The binder covered a mostly helical surface of an ABM domain-containing protein from Trichoderma. Arginine and lysine side chains lay there among small hydrophobic patches, with β-strand residues alongside.

Target sequence: MSTSEAIHQCVFIYPKPDKLDQVRQIFKQLADAAQADEPGSLVWAVHERDISAGEPMIVVWEIYENAAARLAHRQNPVHVKLVRVLTEDGLFARPVEIMPLNHLAGSLGPGLKKV

Starting binder, a 126-residue nanobody: QVQLVESGGGLVQPGGSLRLSCAASGSLFSLSVMGWYRQAPGKQRELVAHIFVNGYTDYADSVKGRFTISRDNAKNTVYLQMNSLKPEDTAVYYCNERLVTDDPSVGPLGLGKDSWGQGTQVTVSS

Modelled complex:
Amino acid sequence: MSTSEAIHQCVFIYPKPDKLDQVRQIFKQLADAAQADEPGSLVWAVHERDISAGEPMIVVWEIYENAAARLAHRQNPVHVKLVRVLTEDGLFARPVEIMPLNHLAGSLGPGLKKV
Amino acid sequence: QVQLVESGGGLVQPGGSLRLSCAASGSLFSLSVMGWYRQAPGKQRELVAHIFVNGYTDYADSVKGRFTISRDNAKNTVYLQMNSLKPEDTAVYYCNERLVTDDPSVGPLGLGKDSWGQGTQVTVSS
Repeated sequence: MSTSEAIHQCVFIYPKPDKLDQVRQIFKQLADAAQADEPGSLVWAVHERDISAGEPMIVVWEIYENAAARLAHRQNPVHVKLVRVLTEDGLFARPVEIMPLNHLAGSLGPGLKKV
Repeated sequence: QVQLVESGGGLVQPGGSLRLSCAASGSLFSLSVMGWYRQAPGKQRELVAHIFVNGYTDYADSVKGRFTISRDNAKNTVYLQMNSLKPEDTAVYYCNERLVTDDPSVGPLGLGKDSWGQGTQVTVSS
């Protein structure tokens, strides 16, 4: 039976300090592609740790309509191309962490706009 | 274990055409990004074309308009139609497969490792 249950996760990225700008640009491109091409990527929002708060870290908050939508995200040509760069060019200080989440409570406010 | 077997290479005159085929076995072909790479003597292997699961294609600038990548998921086969061949197209052509799934054992961010065929020689000379 096909599941329609939404998939919630956070992905934590730890760029090397001297690679931070390159990683920022890659995640901006990934976010743009999700917005343009991936209607089943319901939330794909990239945040970064304030530079004054410690080592560089990027967090992607992701909500997919279902498992098929997450697979479609992973198979987006932009995603495939940029993930190759991320994983093969030594850009990370630590391994990527993917944290599966269950929705507990809450909703998006009515004034929230994509940035 | 994924196995990729190329065929269709050979000797051809400049301006000629060849069609390469790559048959895949032991893979989830319908979930894979398929591609062709080439390597000339003394050079690094370089991308020629990719075809993505959704049918999107991407080409190296040097082959755009002359080469066409296609796939047949029912036959687990990817093709490269090479038209208007030039001497600089001479190389060993390698089939490439990269699996993309939700399975965490495949790799972080869902991108598997490259699988390669043994290659097929294409020679363009008068």

Residues are numbered sequentially along each chain, not by an antibody scheme. Structures and outcomes alike were computed, with each effect based on a prediction of the interface and none on measurement. Each mutant was made from the best design so far, the baseline, and compared with it.

## Mutant 1: D58G+T101L

The binder carrying D58G+T101L was predicted to underperform the baseline. In CDR2, D58 had formed a salt bridge with target K81, and in CDR3, T101 had made a backbone hydrogen bond to target R74. Glycine could not supply that salt bridge, a plausible cost, but the mutant's pose was too uncertain to assign blame.

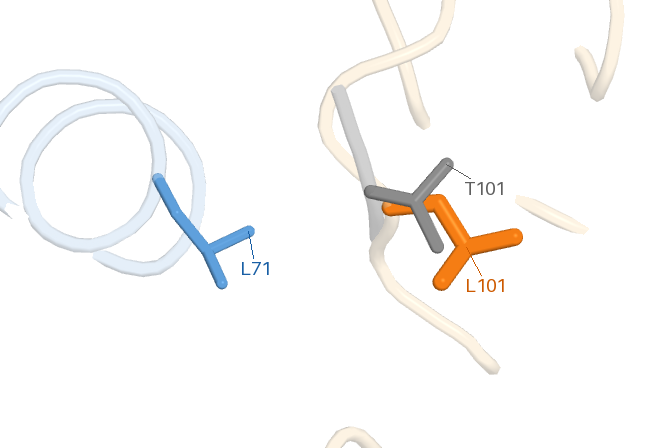
T101L near target L71, with the old side chain in gray, the new one in orange and target residues in blue. Here and below, any dashes link polar atoms that lie close in one sampled model; the text counts only contacts that most of the models share.

## Mutant 2: Y56W+D58Y+R98Q

The model estimated that Y56W+D58Y+R98Q diminished binding. Y56 in CDR2 had rested on target P77, while R98 in CDR3 had paired with target E88 despite lying near the like-charged target R84. Replacing D58 and R98 removed the charges behind two salt bridges, which may have mattered, although no reliable pose emerged.

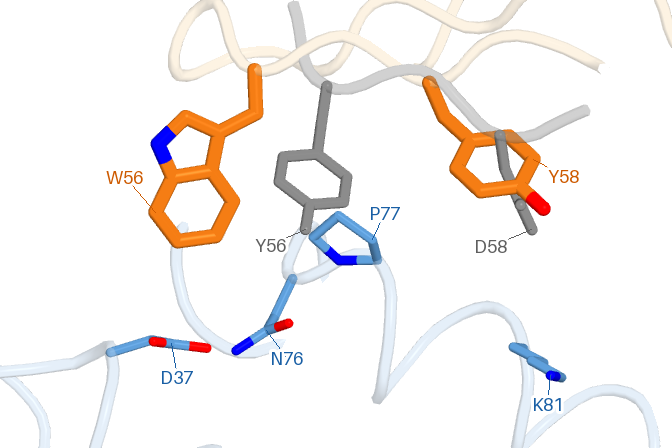
Y56W and D58Y with target N76, P77 and K81.

## Mutant 3: L109V

The L109V binder was expected to bind about as avidly as the baseline. L109 in CDR3 had packed against target V83 and V96. The shorter valine preserved hydrophobic character, but its placement was uncertain, so this was weak evidence of tolerance. Leucine was retained.

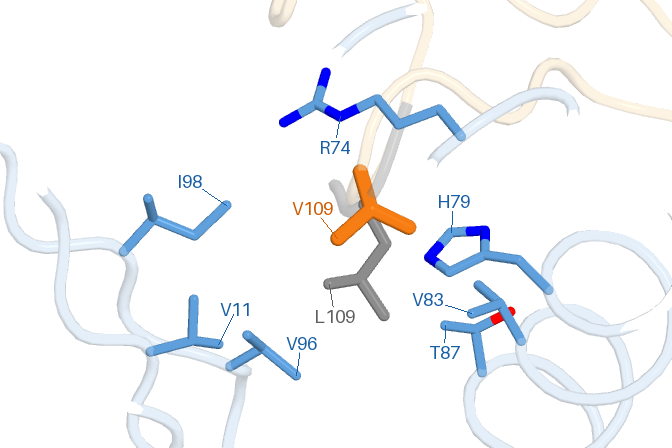
L109V among target V83, V96 and I98.

## Mutant 4: F52W+D102G

Under F52W+D102G, predicted binding was worse. F52 in CDR2 had lain against target P77, V80 and K81, and D102 in CDR3 had formed salt bridges with target R70 and R74. Either the larger ring or the missing charge could have been responsible, and the mutant could not be placed reliably.

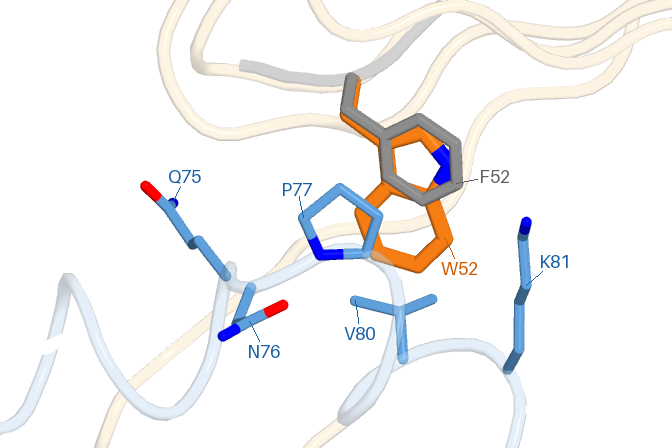
F52W, overlaid on the baseline pose, with target P77, V80 and K81.

## Mutant 5: P104D

For predicted binding, P104D was beneficial. The CDR3 proline had made no consistent contact, whereas aspartate formed a salt bridge with target R74, taking over that pairing from binder D102. Backbone hydrogen bonds appeared from D102 to target R70 and from binder L109 to target R74, and L109 also reached target I98. An added carboxylate apparently suited this basic patch and helped the loop settle. The mutant became the baseline.

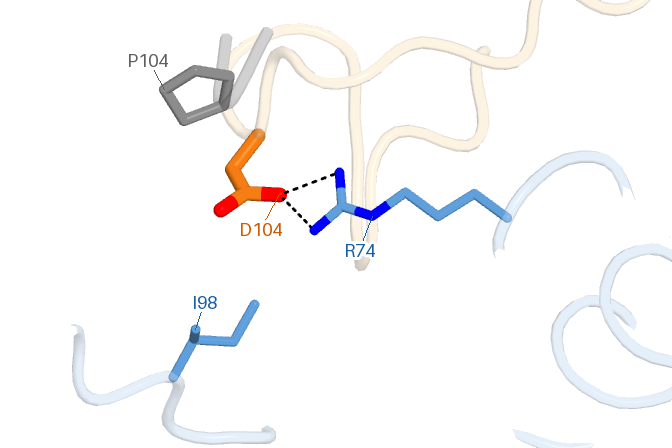
P104D beside target R74 and I98.

## Mutant 6: F52Y+D102E

The binder carrying F52Y+D102E roughly matched the baseline in predicted binding. Y52 kept target P77 and V80 but lost K81. E102 gave up the salt bridge and backbone hydrogen bond to target R70, instead packing on L71 and making a backbone hydrogen bond to R74. These exchanges seemed to balance, and the baseline stood.

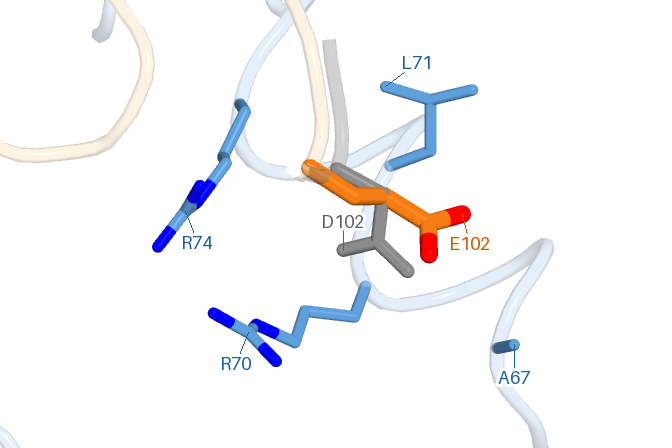
D102E with target A67, R70, L71 and R74.

## Mutant 7: H50E+F52Y+R98L

The model estimated that H50E+F52Y+R98L boosted binding. In CDR2, H50 had lacked a steady partner, but E50 formed a salt bridge with target R84. L98 still packed against that arginine without the charge repulsion of R98, though the bridge to target E88 was lost. Y52 again touched only target P77 and V80. Better charge matching around R84 was a likely explanation, although no mutation was isolated. All three were carried forward.

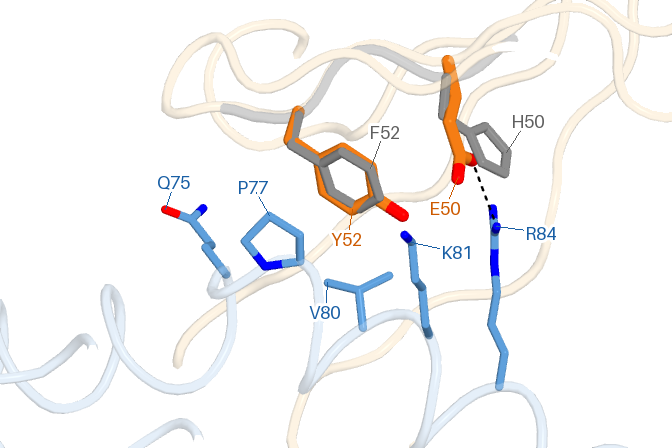
F52Y and H50E with target P77, V80, K81 and R84.

## Mutant 8: L31R+V100I

The L31R+V100I binder was expected to bind more avidly than the baseline. Position 31 in CDR1 traded a backbone hydrogen bond to target Q75 for packing on target L71. In CDR3, I100 kept valine's packing on target R74 and Q75 but not its backbone hydrogen bond.

Elsewhere, binder D104 gained a second salt bridge, to target R70, and CDR2 added contacts with target P77 and K81, while several CDR3 contacts lapsed. The gain may thus have reflected a resettling of the loops. The pair entered the baseline.

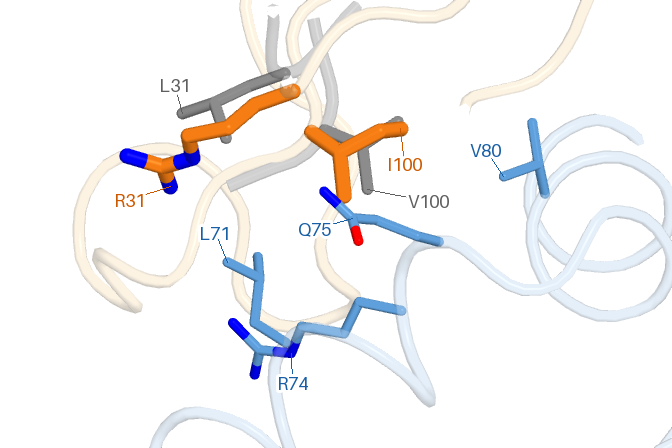
V100I and L31R with target L71, R74 and Q75.

## Mutant 9: R31D+L98K+D104F

Under R31D+L98K+D104F, predicted binding was far worse, with no dependable pose. R31 had packed on target L71, and L98 had only grazed target V80 and R84. Lysine restored a positive charge near R84, while phenylalanine could not replace the salt bridges from D104 to target R70 and R74. Both changes plausibly spoiled the charge match, and R31D may have contributed.

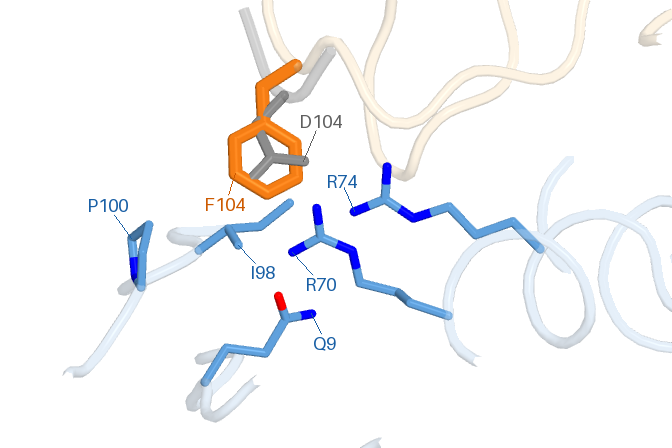
D104F with target R70, R74 and I98.

## Mutant 10: V53P

For predicted binding, V53P was essentially inconsequential. Proline in CDR2 packed on target Q75 as valine had, suggesting that either compact side chain sufficed. Binder Y52 and N54 lost their respective contacts with target K81 and P77 at no evident cost. The baseline was unchanged.

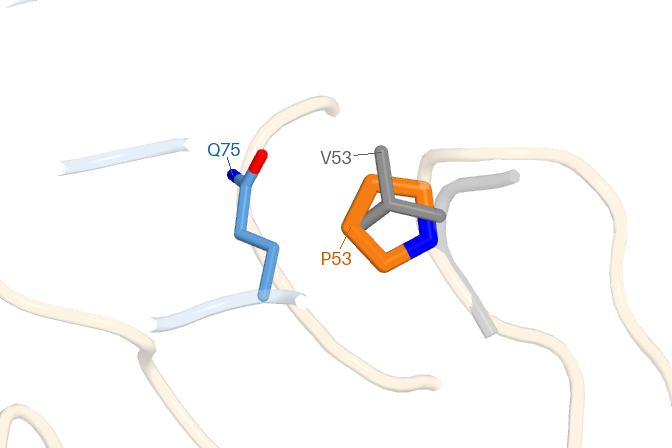
V53P against target Q75.

## Mutant 11: Y52W+V53F+G107S

The binder carrying Y52W+V53F+G107S was predicted to fall far short of the baseline. W52 kept target P77 and V80, lost K81 and hydrogen-bonded to the backbone of Q75. F53 still packed on target Q75, and S107 in CDR3, like the glycine, only brushed target R74. Binder V33 and N54 lost contact with target V80 and P77, respectively. Larger rings may have displaced the loops, or serine may have restricted CDR3, but the contacts alone did not explain so large a drop.

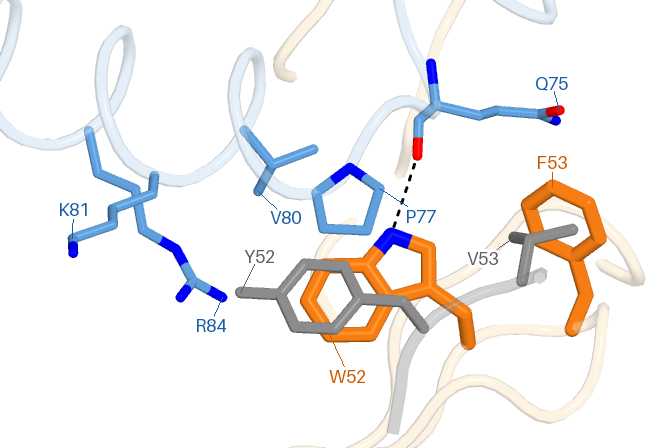
Y52W and V53F with target Q75, P77, V80 and K81.

## Mutant 12: G107P

The model estimated that G107P greatly diminished binding. Glycine had scarcely met target R74, and proline made no steady contact. However, neighboring P108 lost its backbone hydrogen bond to R74, and binder V33 came off target V80. Since both mutants lacking G107 fared badly, the loop probably needed a backbone conformation that glycine adopts most easily.

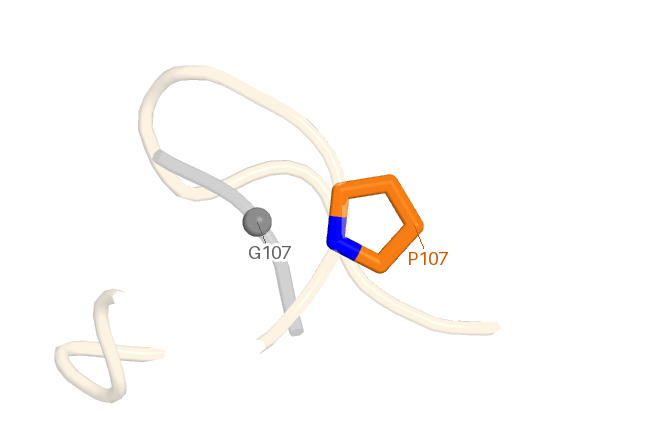
G107P, with no target residue close enough to be drawn.

## Mutant 13: V33L+I100R

The V33L+I100R binder was expected to bind far less avidly than the baseline. V33 in CDR1 had packed on target V80, and I100 on target R74 and Q75. Arginine beside R74 could have been repelled, and leucine could have crowded V80. Without a trustworthy pose, both remained conjectures.

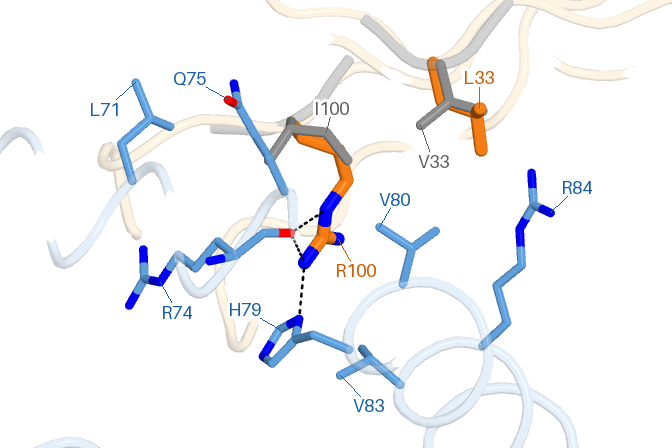
I100R and V33L with target R74, Q75 and V80.

## Mutant 14: S32N+V53P+D102E

Under S32N+V53P+D102E, predicted binding was better. Position 32 in CDR1 had no steady contact before or after, and P53 kept the packing on target Q75. E102 lost the backbone hydrogen bond to target R70 and only skimmed the surface. Binder P108 gained target V96, while V33, Y52 and N54 each lost a contact.

These changes offered no clear explanation. V53P alone, and D102E alongside F52Y, had made little difference earlier, but S32N was never isolated and could not be credited. All three joined the baseline.

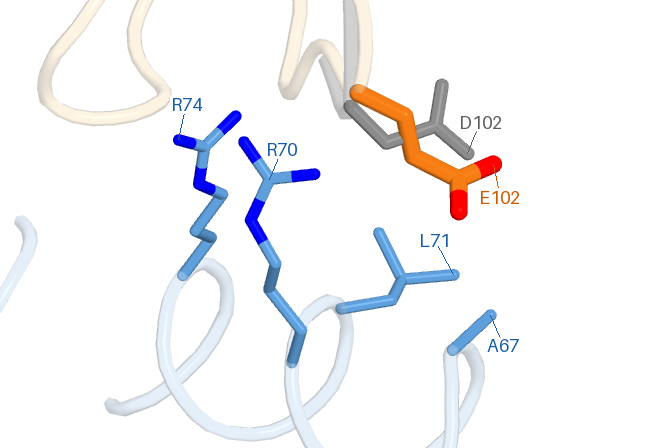
D102E near target A67, R70, L71 and R74.

## Mutant 15: D104S

For predicted binding, D104S was very harmful. Aspartate had bridged target R70 and R74 and packed on target I98, whereas the serine mutant had no reliable pose. Serine is small and polar but neutral, so this single change, together with the earlier gain from P104D, pointed to the negative charge as the important feature.

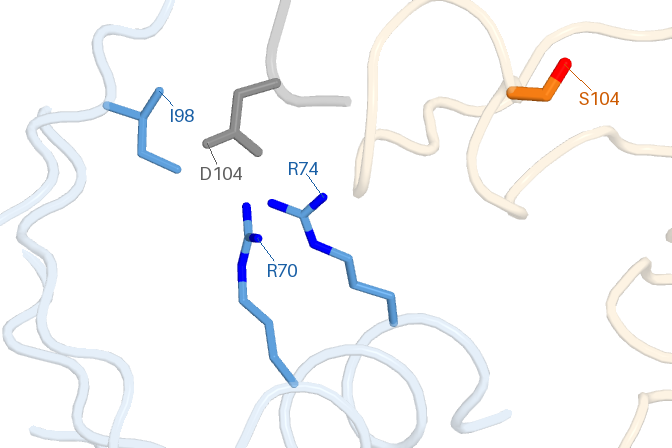
D104S, overlaid on the baseline pose, with target R70, R74 and I98.

## Mutant 16: P53S+I100W+P108V

The binder carrying P53S+I100W+P108V was predicted to underperform the baseline by a wide margin. P53 had packed on target Q75, and I100 on target R74 and Q75. P108 had combined a backbone hydrogen bond to R74 with packing on target V96 and I98. Tryptophan may have been too bulky, and removing two prolines may have loosened the loops, but the pose was too uncertain to tell.

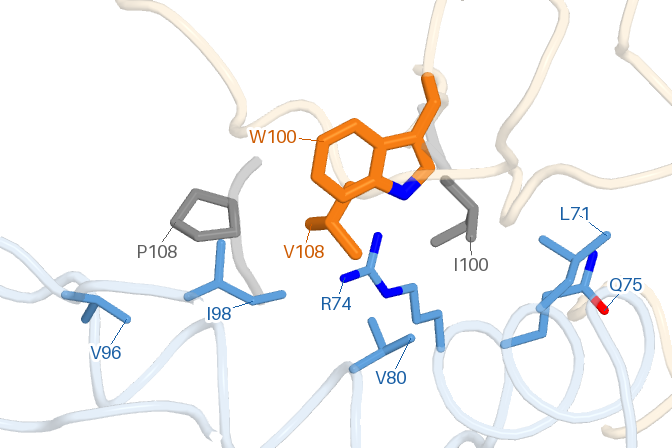
I100W and P108V, overlaid on the baseline pose, with target R74, Q75, V96 and I98.

## Mutant 17: E50H+P108G

The model estimated that E50H+P108G diminished binding. Histidine lost the salt bridge from E50 to target R84, although binder D114 picked up that arginine and L98 packed against it. G108 gave up proline's hydrogen bond and packing, making only glancing contact with target V83 and T87. Binder Y56 also lost a hydrogen bond to target K81. The new contacts apparently did not compensate.

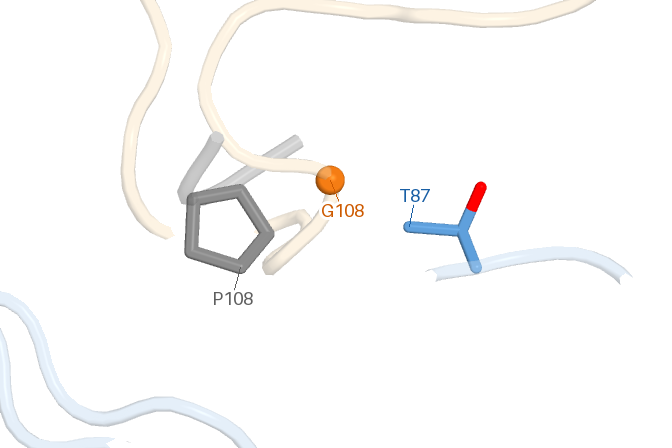
P108G near target T87, with the baseline binder overlaid on the mutant's pose.

## Mutant 18: E50D+T101Y+P108L

The E50D+T101Y+P108L binder was expected to bind far less avidly than the baseline. D50 kept the charge but made no steady contact, suggesting that it was too short to reach target R84. Y101 preserved the backbone hydrogen bond to target R74. L108 lost its own bond to R74 and its contact with target I98, packing instead on V83, T87 and V96. Binder L109 shifted from target V96 to I98, and Y56 lost its hydrogen bond to target K81. The missing salt bridge and rearranged CDR3 could both have contributed.

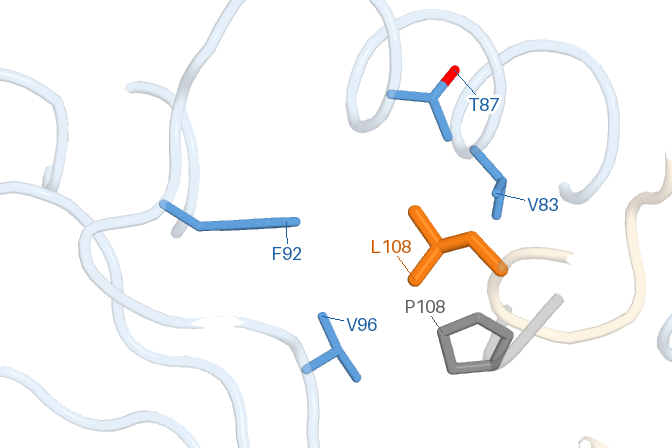
P108L with target V83, T87 and V96, and the baseline binder overlaid on the mutant's pose.

## The final design and its interface

Mutant 14 was the best design overall, carrying L31R+S32N+H50E+F52Y+V53P+R98L+V100I+D102E+P104D. Its interface was modelled with confidence, and its predicted binding was far better than that of the starting nanobody.

Final sequence: QVQLVESGGGLVQPGGSLRLSCAASGSLFSRNVMGWYRQAPGKQRELVAEIYPNGYTDYADSVKGRFTISRDNAKNTVYLQMNSLKPEDTAVYYCNELLITEDDSVGPLGLGKDSWGQGTQVTVSS

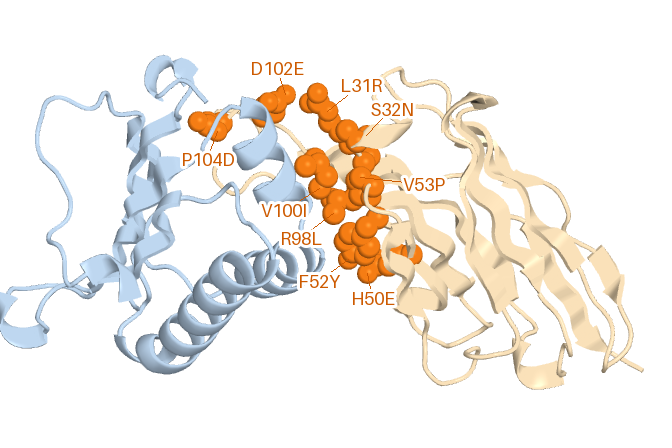
The final complex, with the target in pale blue, the binder in pale orange and side chains that differ from the start as orange spheres.

The predictions favored acidic side chains facing the target's basic residues. The clearest case was binder D104, paired with target R70 and R74. Binder E50 with target R84, and D58 with target K81, followed the same pattern, though these were only changed alongside other positions.

Around those charges, the favored design packed binder Y52 and Y56 on target P77, compact P53 and I100 on target Q75, and R31 on target L71. Binder P108, L109 and L111 covered the hydrophobic patch of target V80, V83, V96 and I98, with G107 probably allowing the loop to take that shape.

The predictions argued most directly against neutralizing D104 or putting proline at 107. With less certainty, because the mutations came in groups, they also disfavored shortening E50, replacing P108, placing tryptophan at 52 or 100, and introducing positive charge at 98 or 100, next to the target's arginines.